Side-chain swaps in a minibinder for a BMC domain-containing protein

The binder covers a surface of helices, strands and loops, where hydrophobic side chains lie among charged ones, on a BMC domain-containing protein from Bacillaceae. It is a 91-residue minibinder that meets this target mainly through its first two helices. Nothing here comes from a measurement: structures and outcomes alike are computed.

Target sequence: MRKTVGMIETIGIATAIEATDRMLKTADVKLFQVNKTDPALITTYIAGDVTAVYAAIEVGKQTAEQTGALVAYSVISAADGQTLERLIVE

Starting binder: SNFDFSNEEARNLFVLLKQLAKILSEFGGYDVEIIRNLYRKIFERIFELVGAEEAQLFADDLLEELAEDPEVDEAVIDFYREVFEEVKREQ

Predicted complex (target, then binder):
């Protein structure tokens, strides 16, 4: 049961792909959505145990920061599986 | 096709590639070396994770799902197929 949702928002598809790939490689998380939220902004959403999500988001954040393309990141814990989509709004 | 999604990283990469196909279709500009290299790394990773036989099933299932999605341009499907075949030849 996934209880924590992580989000990272980056500028451009290339940074989004690299950050997402490294997040998925680093931690036992489940990718459930990647979408475009503005002309150039890509947002990646992952879910998993709280420790795994924090580890993944830290890696994604560092990856995007090195290219200057990090816009935002967020972690929301204690989410039920059926309410995950609601928690990633905003 | 009948890809076995028990490998969690491969399943995550399948979801990633499917979601990216819709983004590429909407915005274009993806057939450049930087993006192509990132896709090569993803497909190489799939071959590493699941082996050649299962990687072919992965690609078959992915391309079939993309072909059924009206939001995905045929040109993006062609791009995915081309990059996968390039990686396959290098295995």
């Amino acid at each position: 049961m996934r209880k924590t949702v992580g989000m990272i928002e980056t500028i451009g598809i290339a940074t989004a792909i690299e950050a997402t790939d490294r997040m998925l490689k680093t931690a036992d998380v489940k990718l459930f959505q990647v979408n475009k939220t503005d002309p150039a902004l890509i947002t990646t959403y992952i879910a998993g145990d709280v420790t795994a999500v924090y580890a993944a988001i830290e890696v994604g954040k560092q990856t995007a920061e090195q290219t200057g393309a990090l816009v935002a990141y967020s972690v929301i814990s204690a989410a039920d599986g059926q309410t995950l989509e609601r928690l990633i709004v905003e | 096709s009948n890809f076995d999604f028990s490998n969690e990283e491969a399943r995550n990469l399948f979801v990633l590639l499917k979601q990216l196909a819709k983004i590429l279709s909407e915005f274009g500009g993806y057939d450049v070396e930087i993006i192509r290299n990132l896709y090569r790394k993803i497909f190489e990773r799939i071959f590493e994770l699941v082996g050649a036989e299962e990687a072919q099933l992965f690609a078959d299932d992915l391309l079939e799902e993309l072909a059924e999605d009206p939001e995905v341009d045929e040109a993006v499907i062609d791009f995915y197929r081309e990059v996968f075949e390039e990686v396959k030849r290098e295995q």

Each trial makes one swap in the binder and is compared with the parent, the best design so far.

Problem: Would you keep Q19R, in the first helix, or drop it?

Solution: Drop it; predicted binding suffers greatly. The binder's Gln19 rests against target Val34, whereas the arginine variant cannot be placed reliably. A longer, charged side chain may fit poorly beside this strand.

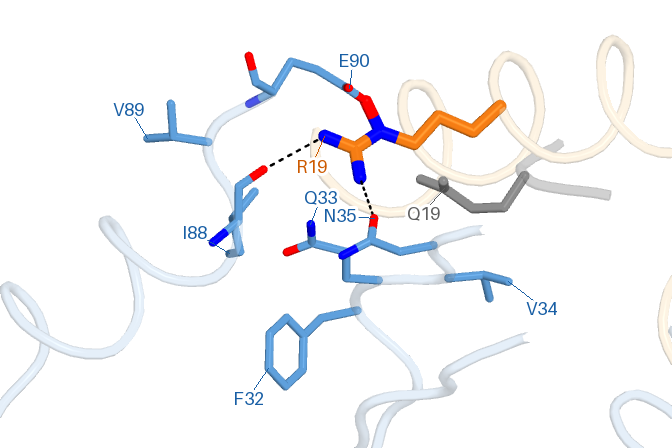
Q19R, with the old side chain in gray, the new in orange and target residues, including Gln33, Val34 and Glu90, in blue. In every panel, a dashed line is a polar contact in that particular model; the text counts only contacts that most of the models share.

Problem: Suppose I34L were present in the second helix. Would this be a poorer binder?

Solution: No, it is predicted to be about as good, so the parent stays. Binder Ile34 only grazes target Ala14. Leucine sits more fully against it, but that extra hydrophobic contact seems to count for little.

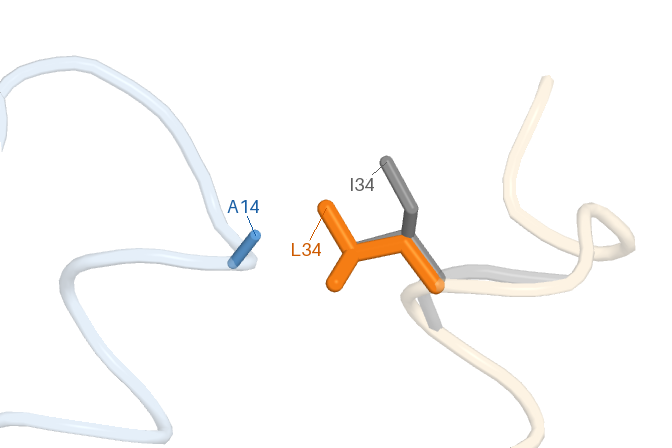
I34L beside target Ala14.

Problem: Would F27E, in the loop between these helices, strengthen the binder's grip?

Solution: Yes, predicted binding strengthens greatly, and this variant becomes the parent. Binder Phe27 lies against target Lys36, while glutamate forms a salt bridge with it. A polar partner probably suits the lysine's charged tip better than an aromatic ring does. Elsewhere, binder Tyr30 meets target Ile13 and binder Ile35 leaves target Ala14.

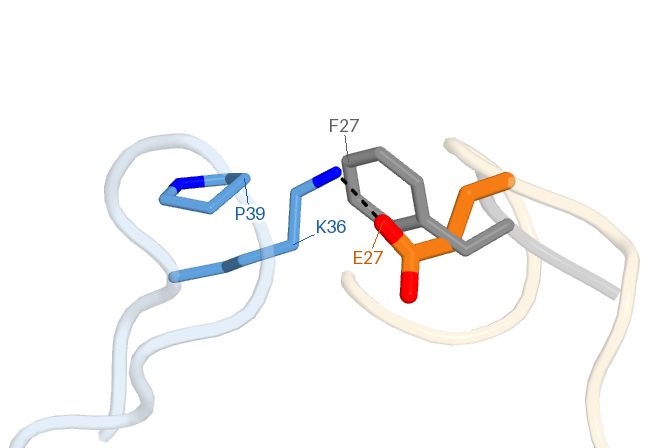
F27E with target Lys36 and Pro39.

Problem: Is E9F, in the first helix, a swap to keep or to drop?

Solution: Drop it; modelled binding is far worse. Binder Glu9 sits near the similarly charged target Asp21, while phenylalanine lies against target Leu24 and Lys25. Other contacts appear too, including a salt bridge from binder Arg45 to target Asp21. These apparent gains do not explain the loss.

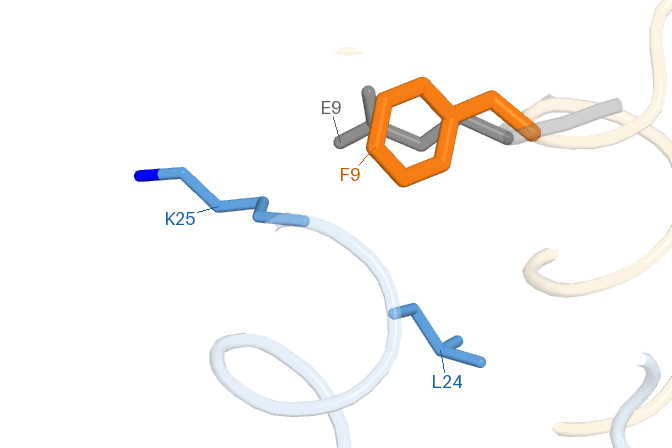
E9F with target Leu24 and Lys25.

Problem: Suppose the loop carried E27K. Would the binder be poorer for it?

Solution: Yes, far poorer in the prediction. Binder Glu27 pairs with target Lys36, but with lysine no dependable bound arrangement emerges. Repulsion between the two positive charges is a likely cause.

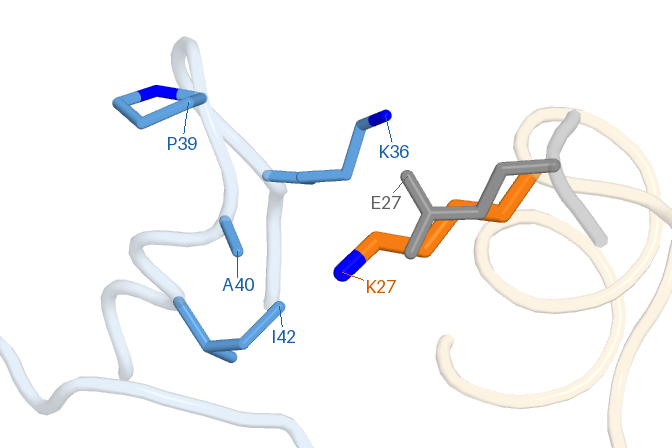
E27K laid onto the parent's pose, with target Lys36, Pro39, Ala40 and Ile42.

Problem: Would E26W, in the same loop, tighten the grip?

Solution: No, it weakens the predicted grip. Binder Glu26 brushes target Lys36, whereas tryptophan finds no lasting partner. Binder Ile23 trades target Asn35 for Ile13, and binder Asn12 loses its packing against target Leu31, so the bulky ring may unsettle the fit.

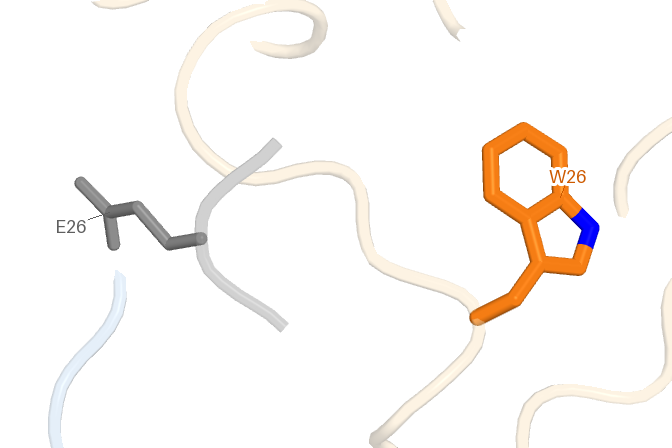
E26W, with the old binder laid onto the new pose and no target residue near enough to draw.

Problem: Would you keep or drop I42K, in the second helix?

Solution: Drop it; computed binding falls sharply. Binder Ile42 has only glancing contact with target Ile17, and lysine gains a salt bridge to target Asp21. However, binder Asn12 and Leu16 lose packing against target Leu31 and Thr20, respectively. The isoleucine may support the binder's helices in a way that a charged residue cannot.

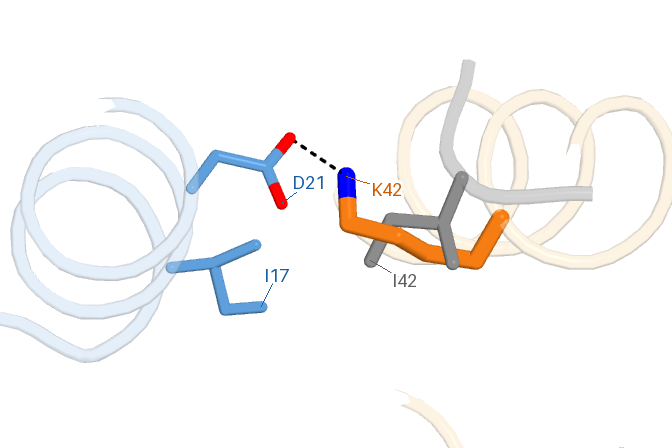
I42K with target Ile17 and Asp21.

Problem: With I23R in the first helix, would the design bind more poorly?

Solution: Yes, it is expected to bind much more poorly. Binder Ile23 nestles among target Val34, Asn35, Lys36 and Ile42, and the arginine variant has no trustworthy placement. This patch probably favors a compact hydrophobic group over a long one that brings positive charge near the lysine.

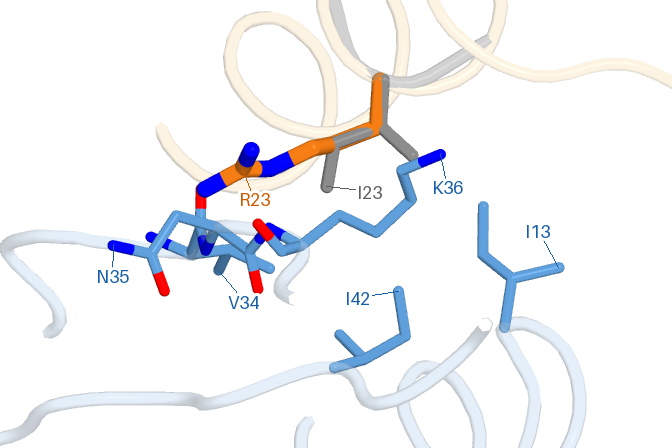
I23R laid onto the parent's pose, with target Ile13, Val34, Asn35, Lys36 and Ile42.

Problem: Would I34Q, in the second helix, give a firmer hold?

Solution: Yes, predicted binding strengthens, and the swap joins F27E in the parent. Glutamine settles against target Ala14, which binder Ile34 hardly reaches. Leucine makes that contact without benefit, so contact alone is no explanation. A polar amide may be more comfortable at a partly exposed position.

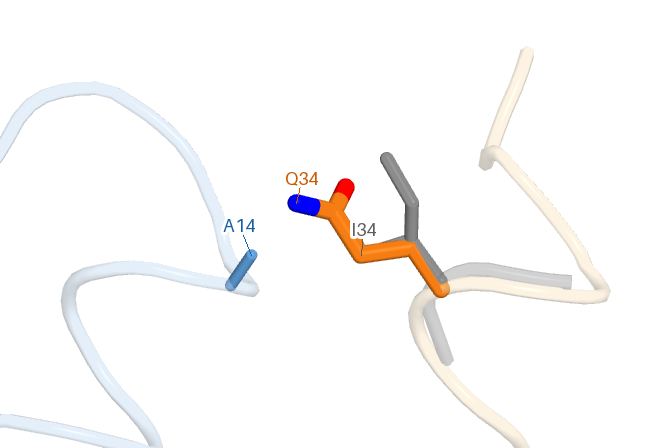
I34Q beside target Ala14.

Problem: Should E8N, in the first helix, be kept or dropped?

Solution: Keep it; predicted binding improves, making this the new parent. Binder Glu8 puts a negative charge near target Asp28. Asparagine instead forms hydrogen bonds to Asp28 and the backbone of target Val29, plausibly turning repulsion into attraction. Binder Gln19 also gains a hydrogen bond to the backbone of target Val34.

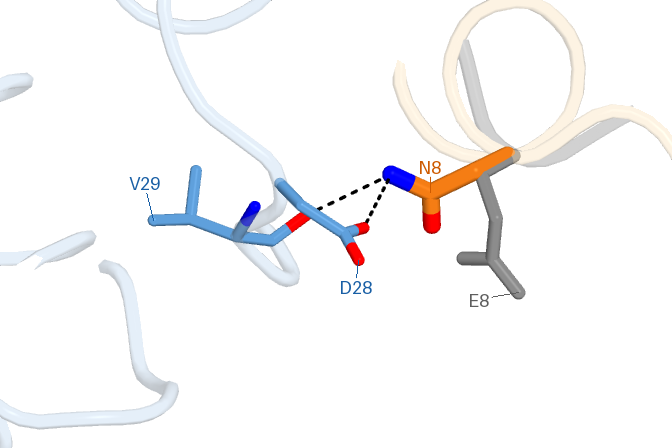
E8N with target Asp28 and Val29.

Problem: Suppose E27Q were present in the loop. Would binding be poorer?

Solution: No, it is predicted to be much the same, and the parent stands. In this parent, binder Glu27 only skims target Lys36. Glutamine forms a hydrogen bond with that lysine, while binder Gln19 loses its bond to the target backbone. The position seems to want a polar partner for lysine, with negative charge optional.

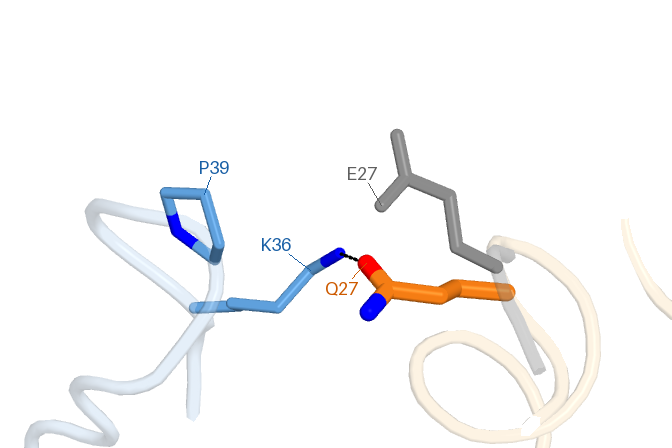
E27Q with target Lys36 and Pro39.

Problem: Would L13R, in the first helix, strengthen the grip?

Solution: No, the modelled grip weakens. Binder Leu13 lightly touches target Asp21 and Leu24. Arginine makes a salt bridge to that aspartate and a hydrogen bond to its backbone, but binder Glu9 leaves target Lys25 and binder Gln19 loses its hydrogen bond. The new pairing may not repay the cost of confining a flexible, charged side chain.

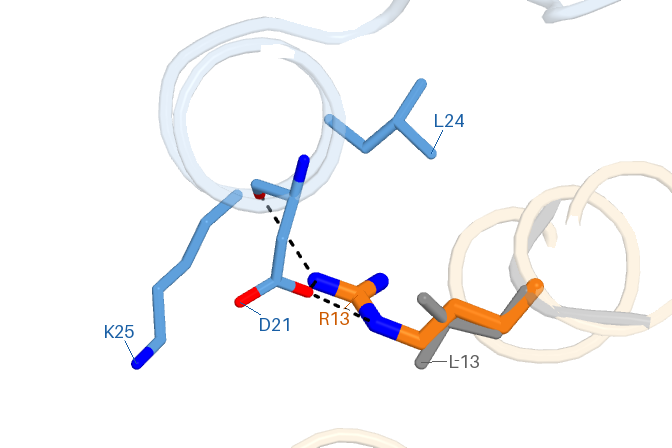
L13R with target Asp21, Leu24 and Lys25.

Problem: Would you keep K18H, in the first helix, or drop it?

Solution: Either way; predicted binding hardly shifts, and the parent is retained. Binder Lys18 forms a salt bridge with target Glu90, while the shorter histidine makes no consistent contact. The bridge appears dispensable, perhaps because water competes for both charges.

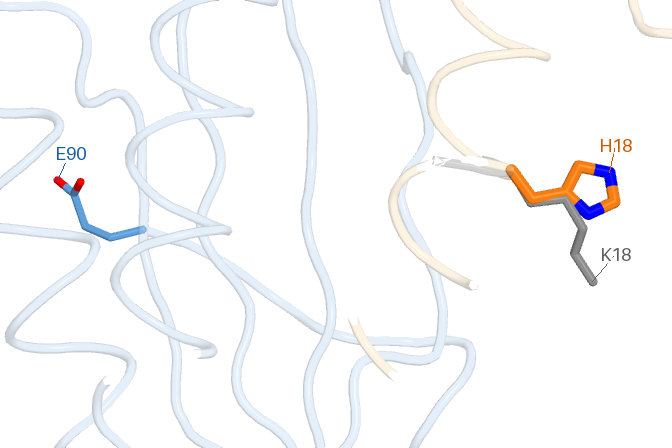
K18H with target Glu90.

Problem: Suppose the second helix carried R45W. Would that make a poorer binder?

Solution: Yes, a far poorer one is predicted. Binder Arg45 lies against target Lys25 despite their like charges, and tryptophan covers both target Leu24 and Lys25. Binder Asn12 and Val15 gain packing, while binder Glu9 parts from target Lys25 and binder Gln19 loses its hydrogen bond. The ring may shift the first helix, though the contacts do not clearly explain so large a loss.

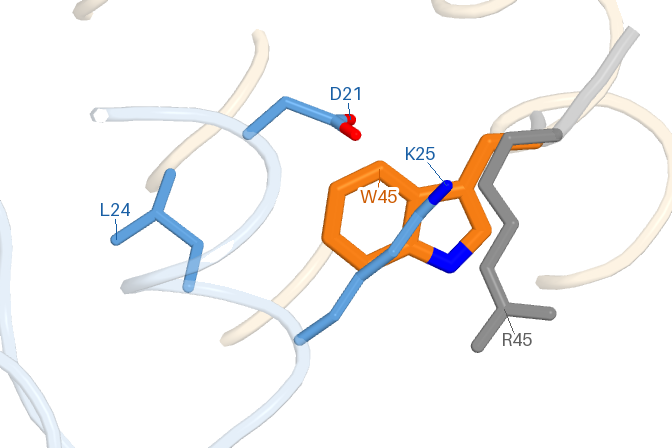
R45W with target Asp21, Leu24 and Lys25.

Problem: Would Y30M, in the loop, improve the hold on the target?

Solution: No, computed binding stays roughly level, leaving the parent in place. Binder Tyr30 leans on target Ile13, whereas methionine has no stable contact. Binder Ile35 now reaches target Ile17, which may compensate.

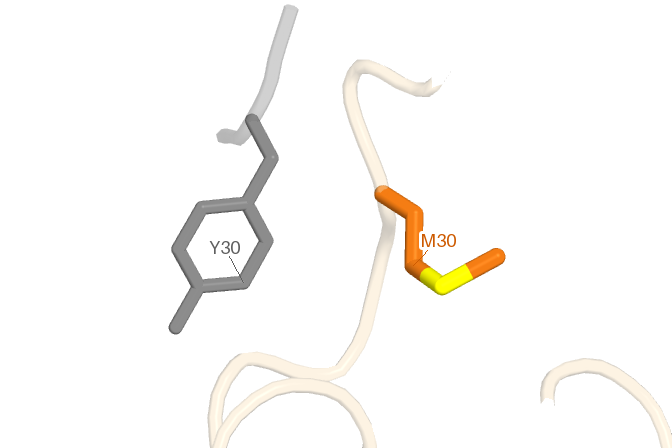
Y30M, with the old binder laid onto the new pose and no target residue near enough to draw.

Problem: Would you keep or drop N8Y, in the first helix?

Solution: Drop it; predicted binding suffers badly. The hydrogen bonds from binder Asn8 to target Asp28 and Val29 give way to a faint touch on Asp28. Binder Glu9 and Arg45 also stop resting on target Lys25. Tyrosine is probably too large to reproduce the small amide's geometry.

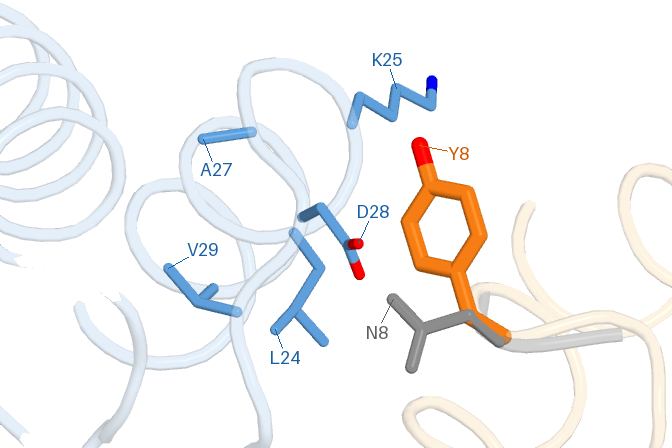
N8Y with target Leu24, Lys25, Asp28 and Val29.

Problem: If V15L were present in the first helix, would the binder be poorer?

Solution: No, it is modelled as about equal, and the parent is unchanged. Binder Val15 contacts target Leu31, and leucine extends to target Phe32 as well. There seems to be room for the extra carbon but little reward.

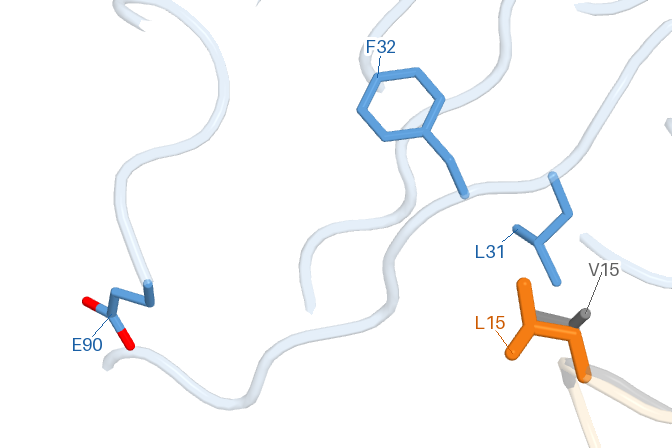
V15L with target Leu31, Phe32 and Glu90.

Problem: Would E26S, in the loop, strengthen the grip?

Solution: No, predicted binding stays about where it is, so the swap is not carried forward. Glutamate and serine both make only marginal contact with target Lys36. Given the tryptophan result, this position appears to accept modest polar side chains more readily than a large aromatic one.

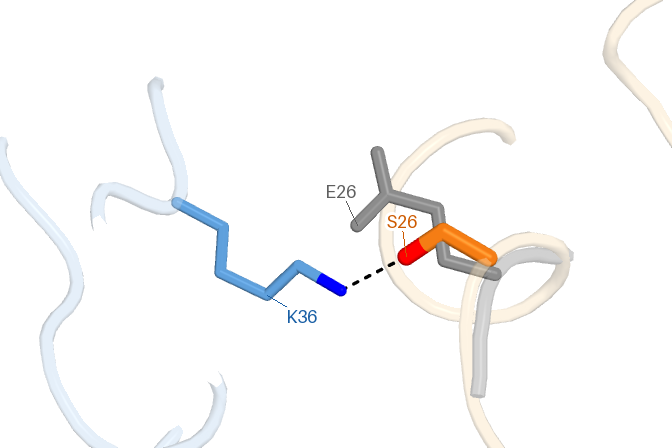
E26S beside target Lys36.

The best design overall carries E8N, F27E and I34Q. It is predicted to bind far better than the start, with a confidently modelled interface.

Final binder: SNFDFSNNEARNLFVLLKQLAKILSEEGGYDVEQIRNLYRKIFERIFELVGAEEAQLFADDLLEELAEDPEVDEAVIDFYREVFEEVKREQ

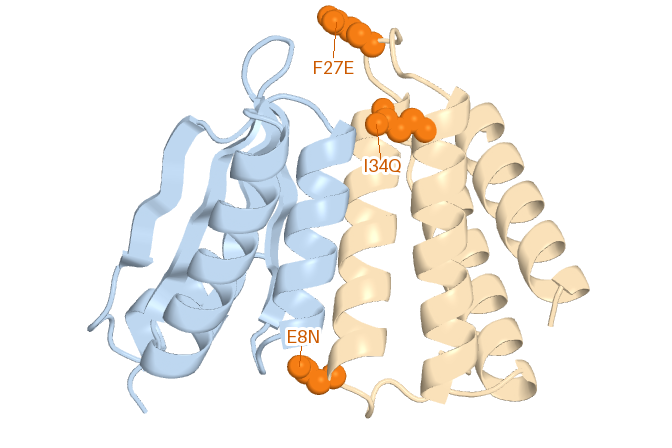
The final complex, with the target in pale blue, the binder in pale orange and the side chains changed by E8N, F27E and I34Q as orange spheres.

For this target, the predictions favor a hydrophobic center with well-fitted polar residues around it. Binder Ile23 sits on the target's strands around Val34 and Ile42, while binder Val15 and Leu16 cover target Leu31. Binder Leu20, Leu24, Leu38 and Tyr39 cover the target's helical patch of Ile13, Ala14 and Ile17, and binder Asn12 bonds to the target backbone, though no swap tests these five directly. At the binder's polar positions, the predictions favor asparagine at 8 beside target Asp28, glutamate or glutamine at 27 beside target Lys36, and glutamine at 19 and 34. Binder positions 15, 18 and 30 allow some variation.

The predictions disfavor arginine at binder positions 13, 19 and 23, lysine at 27 and 42, and large aromatic rings at 8, 9, 26 and 45. They also give no reason to pursue a salt bridge to target Asp21, since every variant that gains one is predicted to bind worse than its parent.